# Fitting a nanobody to an ArnR1-like winged helix domain

A surface that mixes nonpolar and charged side chains poses two problems at once: a binder must cover the nonpolar atoms, yet leave each charge with either water or a partner. The target here, an ArnR1-like winged helix-turn-helix domain-containing protein from unclassified Nitrososphaerota, offers such a site, built mostly of loops and short strands. The binder is a 115-residue nanobody.

Target sequence: MLEGKLGALEIFESILVNLSGGPVRRTHLTHKANLDSRLATKHIGTLIELGLVTKLAREGSYFIATGKGRDFLEQYYELVKLVNSNRTVIID

Starting nanobody: QVQLQESGGGLVQAGGSLRLSCAASGSDIAKGSTTWYRQAPGKQREWVATMPSPDDKFYASSVEGRFTLSRDNAKNTVYLQMNSLKPEDTAVYYCNLMDDNDVYWGQGTQVTVSS

Predicted complex (target, then binder):
């Protein structure tokens, strides 16, 4: 796994994939994405600023991925496939 | 006291259309987010669509392009227009309203799509 900046992208993926099934409470989302409260605040906040996530109540009780967030997730997986394209595929 | 009432369900042939209504009393739908879920017998409840504002509408990938949310603030009602229905869409459909205080649920309306 790449570290640093790509680590943030992996955290974005983890948050977005857990929002794929509809609205999720903040505490449930932080648990499912394996984040502490500080990382959750930082990265969910960044995703909201980027338009990939939106919150559904004033106190931030629930979050949902936007259409742009789902597009990001698709592109992330395409990038992962591209990086792995020079390797032997074992799946048969 | 907040109450939600779903209506508009019924029996329809595959390829057909239905419009569900979620009418609220005791709370203003414009001040919250309305979500539709569905549950088929023996299955877990599945998210269908969410409308936090008239300009922000979110759909599960299984229904995107076929289902459309809208609302009428004067009637305090949210609508789910369901087109190109499939047997897999057969379920009890529930709406909820999420505001800053609580989450309120309706009783559900049955949708049955025959092949």
């Amino acid at each position: 796994m790449l570290e640093g900046k790509l680590g943030a992208l992996e955290i974005f993926e983890s948050i977005l994939v857990n929002l794929s099934g509809g609205p999720v409470r903040r505490t449930h989302l932080t648990h499912k994405a394996n984040l502490d409260s500080r990382l959750a605040t930082k990265h969910i906040g960044t995703l909201i600023e980027l338009g990939l996530v939106t919150k559904l109540a004033r106190e931030g009780s629930y979050f949902i991925a936007t259409g742009k967030g789902r597009d990001f997730l698709e592109q992330y997986y395409e990038l992962v496939k591209l990086v792995n394209s020079n390797r032997t595929v074992i799946i048969d | 006291q907040v109450q939600l009432q779903e209506s508009g369900g019924g029996l329809v042939q595959a390829g057909g259309s239905l419009r569900l209504s979620c009418a609220a009393s005791g709370s203003d739908i414009a001040k919250g987010s309305t979500t539709w879920y569905r549950q088929a017998p023996g299955k877990q409840r599945e998210w269908v669509a969410t409308m936090p504002s008239p300009d922000d509408k979110f759909y599960a990938s299984s229904v995107e392009g076929r289902f459309t949310l809208s609302r009428d603030n004067a009637k305090n009602t949210v609508y789910l227009q369901m087109n190109s229905l499939k047997p897999e869409d057969t379920a009890v459909y529930y709406c909820n309203l999420m505001d800053d205080n609580d989450v309120y649920w309706g009783q559900g309306t049955q949708v049955t799509v025959s092949s």

All structures, and all gains, losses and ties, are computed rather than measured. Numbering is sequential along each chain, with no antibody scheme, and residues belong to the binder unless assigned to the target. Each round modifies the incumbent, the best design so far.

At the start, framework W47 covers target G21, G22, P23 and I64. In CDR2, T50, P52 and F58 together meet target T54, L56, I64 and T66, while the Y59 backbone and framework E64 engage target R70. CDR3 contributes M98 and D100.

## The nonpolar patch and its rim

Round 1 introduces P52I/M98Y/D100W, and predicted binding is far weaker. In the incumbent, P52 rests on target L56, M98 lies against target P23, L56 and Y62, and D100 forms a salt bridge with target R58. Added bulk may crowd this patch, but the variant has no reliable pose to confirm it.

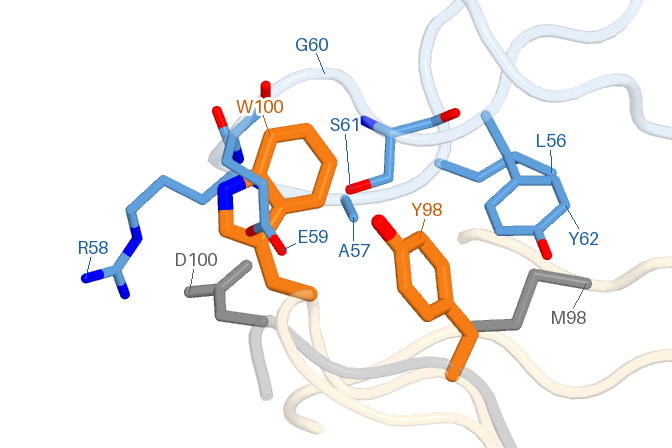
M98Y and D100W laid onto the earlier pose near target L56, R58 and Y62, with old side chains gray, new ones orange and target residues blue. Here and below, any dashes link polar atoms that lie close in one sampled model; the description keeps to bonds found in a majority of the models.

Round 2, S33T/F58V/Y59I, is predicted to weaken binding. S33 only grazes target L56, and Y59 bonds through its backbone, whereas the F58 ring spans target T54, I64 and T66. Valine may be too short to replace it, although the variant's placement is uncertain. The starting design remains the incumbent.

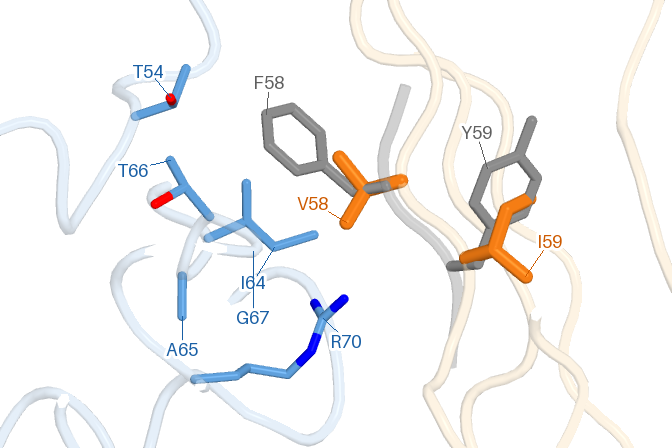
F58V and Y59I beside target T54, I64, T66 and R70.

With S33I/P54E/D100G/N101D in round 3, predicted affinity rises. I33 packs against target L56 and Y62, giving them more nonpolar surface than serine does. G100 gives up the salt bridge to target R58 but removes a negative charge near target E59. D101 pairs with target R25, where asparagine has no steady partner, and position 54 stays out of contact. Better packing and charge placement may both contribute, and all four substitutions carry forward.

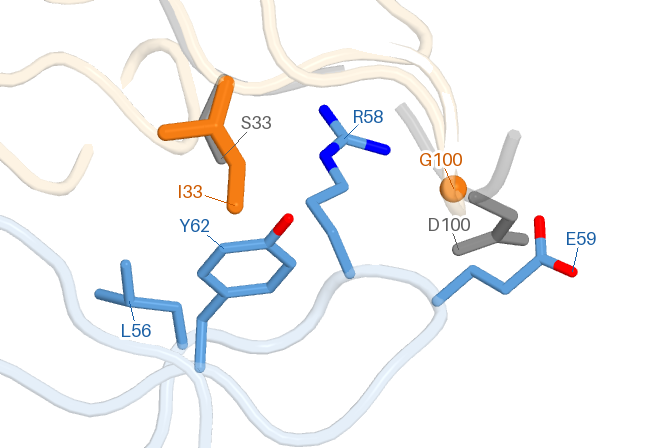
D100G and S33I near target L56, R58, E59 and Y62, with the old binder laid onto the new pose.

Round 4 makes A30S/I33P/P52F/F58L, which underperforms in silico. The nanobody adopts a different pose: P33 loses the isoleucine's contacts, F52 meets target P23 and Y62 instead of L56, and L58 leaves the strands for target Y62. Position 30 remains unengaged. With so much rearranged, no single substitution can be blamed.

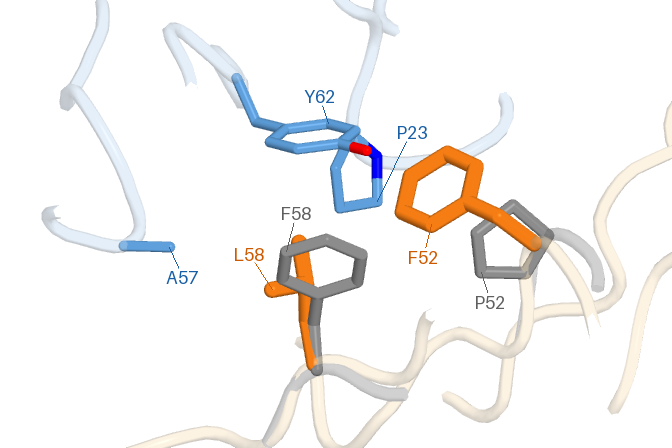
F58L and P52F near target P23, A57 and Y62, with the old binder laid onto the new pose.

In round 5, G32D/P52Q leaves predicted binding about the same. Q52 keeps proline's contact with target L56 and adds a hydrogen bond to the backbone of target A57, while D32 brushes target R58. The new bond may only repay the cost of taking the amide out of water. Neither substitution is kept.

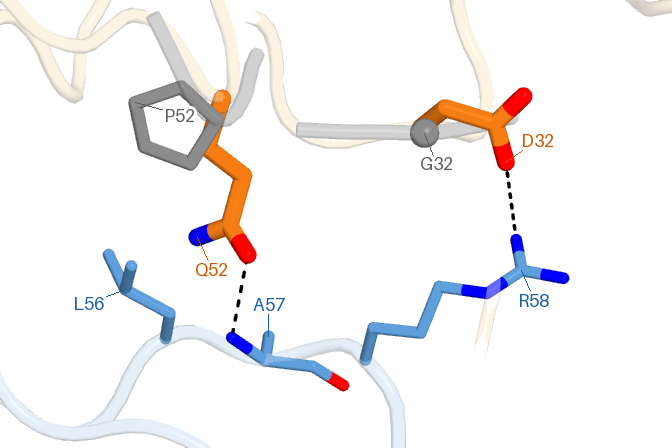
P52Q and G32D beside target L56, A57 and R58.

## Around the target loop from L56 to Y62

Round 6 brings D55T/K57F, and predicted binding is stronger. Neither original residue has a steady contact; afterward T55 just reaches target L56, and F57 still has none. However, E54 now forms a salt bridge with target R58. Removing two neighboring charges may let CDR2 settle differently, an indirect effect. This variant becomes the incumbent.

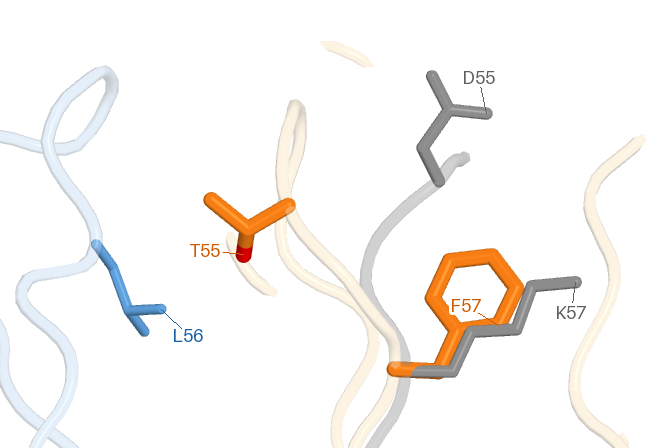
D55T and K57F with target L56, the old binder laid onto the new pose.

Predicted affinity falls with G32I/M98L/G100V in round 7. I32 finds no partner, and L98 covers target P23 and Y62 as methionine does. The backbone hydrogen bond at position 100 moves from target Y62 to target R25. Elsewhere, E64 gains a salt bridge to target R70, but W47 leaves that residue and E54 loses its bridge. These losses may outweigh the gain.

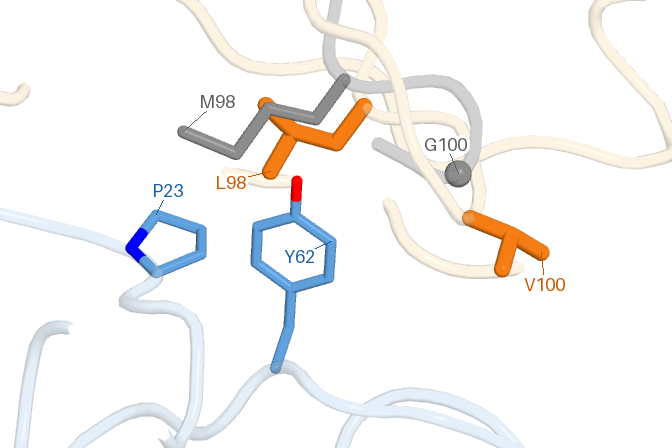
M98L and G100V beside target P23 and Y62.

Round 8, G32A/I33L/E54S/V103F, is expected to give a weaker binder. L33 extends isoleucine's packing to target P23, and the G100 backbone gains a bond to target R25, while contacts at 32 and 103 are unchanged. The likeliest cost is at S54, which is short and neutral and no longer engages target R58.

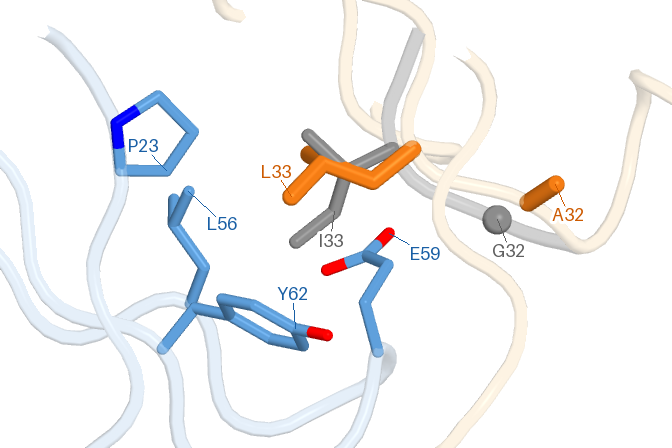
I33L and G32A near target P23, L56, E59 and Y62.

In round 9, T35W/P52H is predicted to weaken binding greatly. T35 lies just within reach of target P23, and P52 sits on target L56. Two aromatic rings may not fit there, though no dependable pose emerges to test the idea.

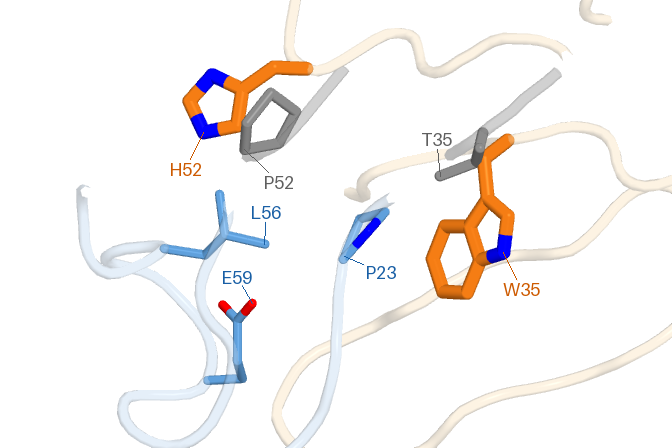
P52H and T35W near target P23, L56 and E59.

Round 10 tries G32F/S53T, and predicted binding is weaker. Both positions go from no steady contact to skimming target R58, with T53 also grazing target A57. K31 and I33 gain contacts with target R58, and Y37 bonds to the backbone of target G21. These additions apparently fail to compensate for the E54 salt bridge, which disappears.

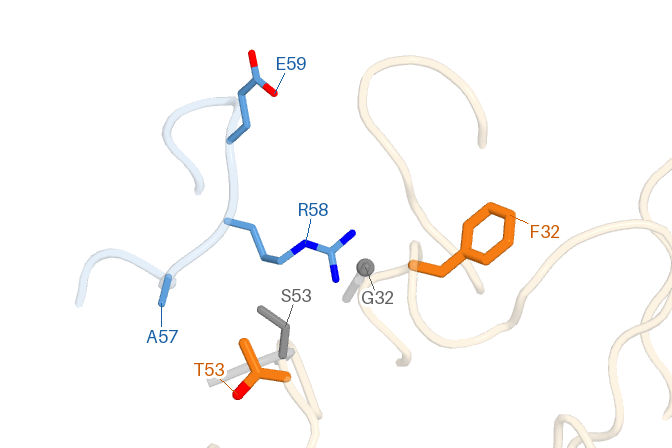
S53T and G32F beside target A57, R58 and E59.

Round 11, T50S/S53T, underperforms in silico. Lacking threonine's methyl group, S50 keeps target P23 but loses target I64. T53 has no steady contact, and the E54 bridge again breaks. Both S53T variants share that loss, suggesting that branching at 53 may disturb its neighbor. The round 6 design remains the incumbent.

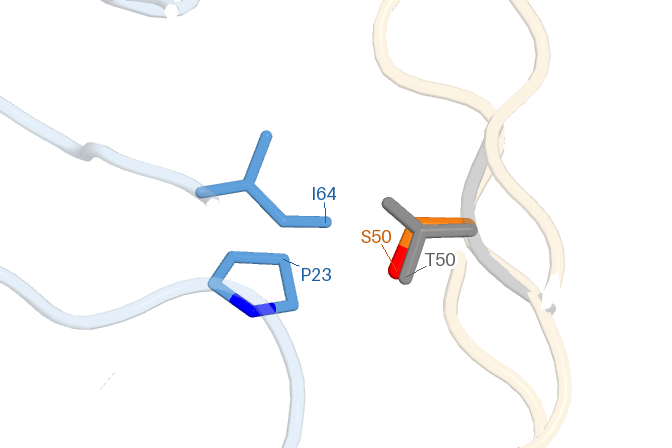
T50S beside target P23 and I64.

## The target strands and adjoining loops

Round 12 combines G32R/I33P/F58L and outperforms the incumbent in silico. Position 33 keeps target L56 and trades target Y62 for A57. L58 keeps target I64 and trades target T54 and L56 for T66, while R32 has no steady partner. T50 moves from target P23 to L56, and G100 loses its bond to target Y62. S53 now hydrogen-bonds to the backbone of target L56 through both its own backbone and its side chain, plausibly securing this edge of the site.

All three substitutions carry forward. I33P and F58L also appear in round 4, so their effect seems to depend on the surrounding sequence, perhaps on retaining P52.

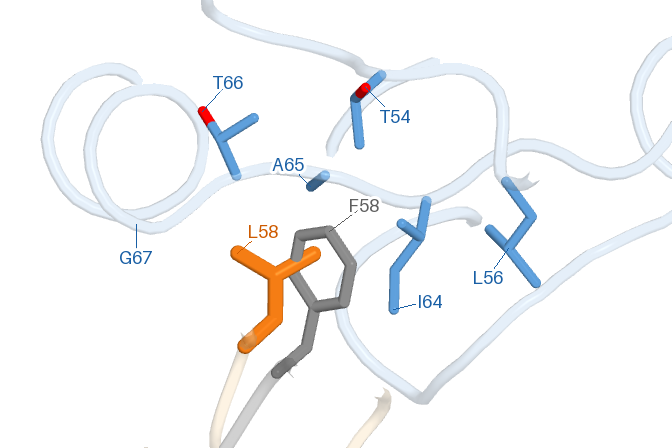
F58L among target T54, L56, I64 and T66.

With E54I/Y59W/G100R/D101E in round 13, predicted affinity falls sharply. I54 exchanges the salt bridge for packing against target K55 and A57, W59 retains the backbone bond to target R70, and R100 pairs with target E59. E101 still reaches target R25 and S61 but loses aspartate's close packing and its bond to the target S61 backbone. W47, S53 and T55 also lose contacts. A new charge pair seemingly cannot offset a poorer fit.

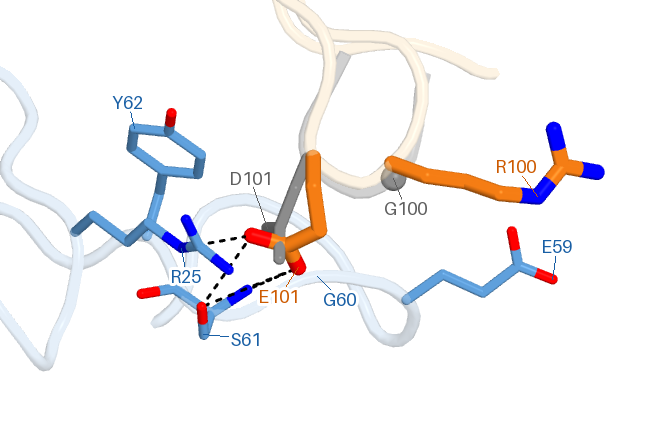
D101E and G100R near target R25, E59, S61 and Y62.

Round 14 makes P52E/G100F, and predicted binding is much weaker. The pose shifts: E52 leaves target L56 and only brushes target P23 and Y62, while F100 grazes target K32 instead of the loop around target G60. P33, T35 and W47 each lose a contact. Charge on a nonpolar patch and bulk in place of glycine are both plausible causes.

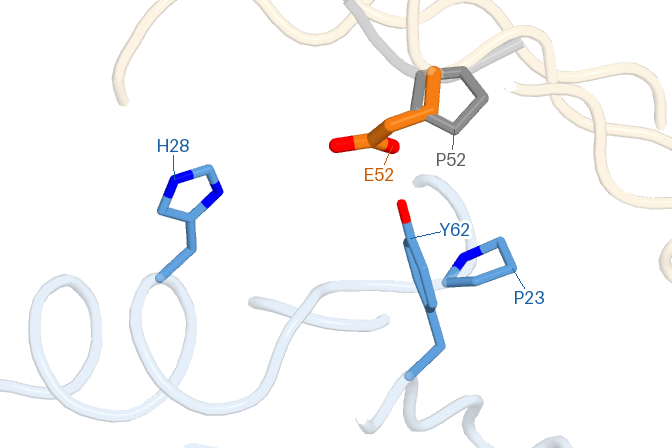
P52E near target P23, H28 and Y62, with the old binder laid onto the new pose.

Round 15, T35I/T55V, is expected to yield a far weaker binder. I35 still meets target P23. V55 resembles threonine in shape but lacks its hydroxyl, so a hydrogen bond to target T54 becomes simple packing. Despite gains elsewhere, W47 loses target I64 and R70, and T50 loses target L56. The size of the drop may reflect this wider repacking.

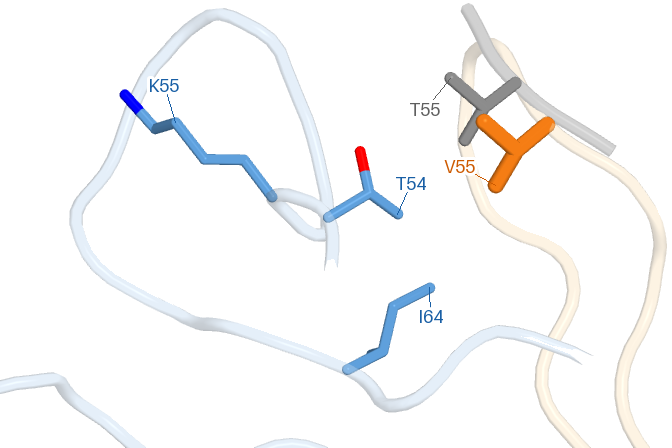
T55V beside target T54, K55 and I64.

## The CDR3 and CDR2 contact surfaces

In round 16, P33R/L58W/D101Y underperforms severely in silico. Large side chains replace P33, which lies on target L56 and A57, and L58, which lies on target I64 and T66. Tyrosine also removes the charge that pairs with target R25. The variant cannot be placed reliably, so crowding and lost pairing remain inferences.

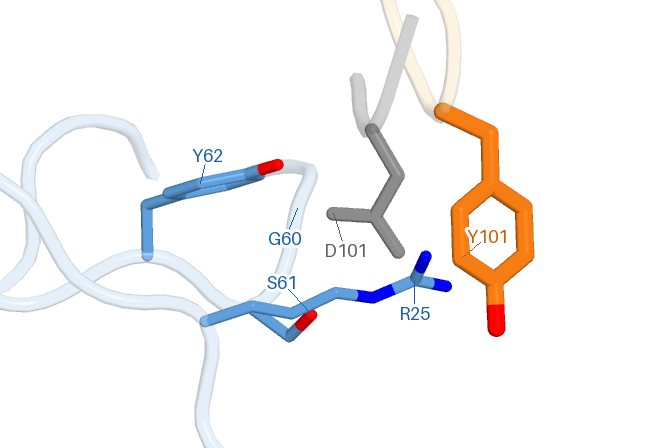
D101Y laid onto the earlier pose near target R25, G60, S61 and Y62.

Round 17 introduces M98D/G100D/V103T, and predicted affinity falls steeply. In the incumbent, M98 covers target P23, L56 and Y62, with V103 also against that tyrosine. No trustworthy pose results, but polar replacements probably suit this patch poorly, and D100 may be repelled by target E59.

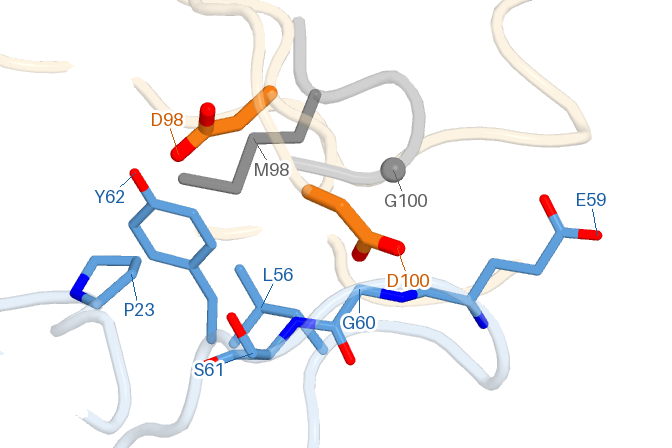
M98D and G100D laid onto the earlier pose near target P23, L56, E59 and Y62.

Round 18, G100D/D101N, restores two starting residues and is predicted to weaken binding greatly. Unlike glycine, D100 hydrogen-bonds to target R58, E59 and S61, but it sits near the like charge of target E59. N101 loses all of aspartate's steady contacts, and S53 loses its bonds to target L56. The acid thus appears better placed at 101 than at 100.

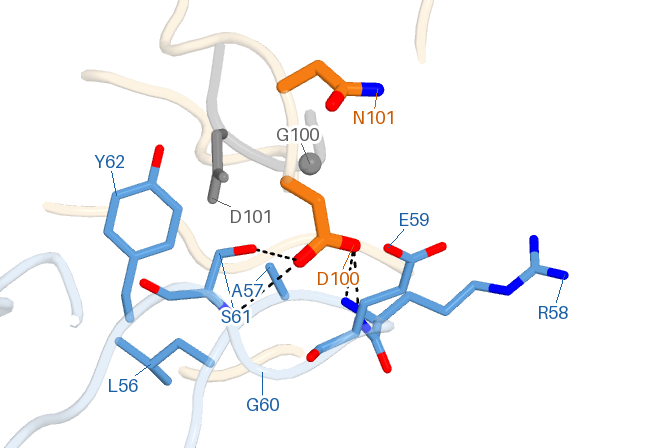
G100D and D101N along the target loop from L56 to Y62.

With T50F/S53M in round 19, predicted binding is far weaker. Phenylalanine may overfill the space where T50 meets target L56, and methionine lacks the hydroxyl that S53 offers to that residue's backbone. Without a credible pose, neither explanation can be checked.

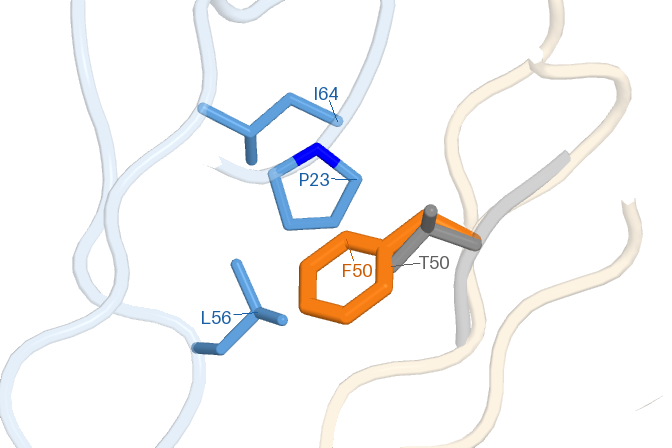
T50F laid onto the earlier pose near target P23, L56 and I64.

## The interface as a whole

The best design is that of round 12. It carries G32R/S33P/P54E/D55T/K57F/F58L/D100G/N101D, has a confidently modelled interface, and is predicted to bind far more strongly than the start.

Final nanobody: QVQLQESGGGLVQAGGSLRLSCAASGSDIAKRPTTWYRQAPGKQREWVATMPSETDFLYASSVEGRFTLSRDNAKNTVYLQMNSLKPEDTAVYYCNLMDGDDVYWGQGTQVTVSS

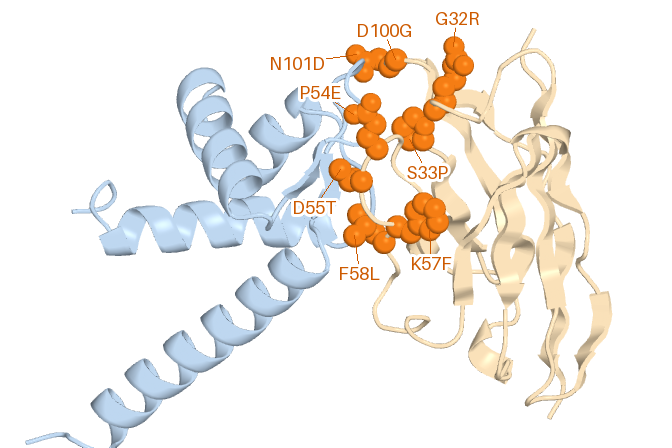
The final complex, with the target pale blue, the binder pale orange and side chains that differ from the start as orange spheres.

Every round changes several residues, so individual preferences are inferred. The predictions favor covering target P23, L56, I64 and Y62 with compact or flexible side chains: proline at 33 and 52, threonine at 35 and 50, L58, M98 and V103, alongside framework W47. Around that patch they favor closely matched polar groups, with small hydroxyls at 53 and 55 for the target L56 backbone and target T54, glutamate at 54 for target R58, and aspartate at 101 for target R25 and S61.

They disfavor added bulk at 35 and 50, acids at 52 and 98, replacement of glycine at 100, and substitutions that sacrifice the salt bridge from either E54 or D101.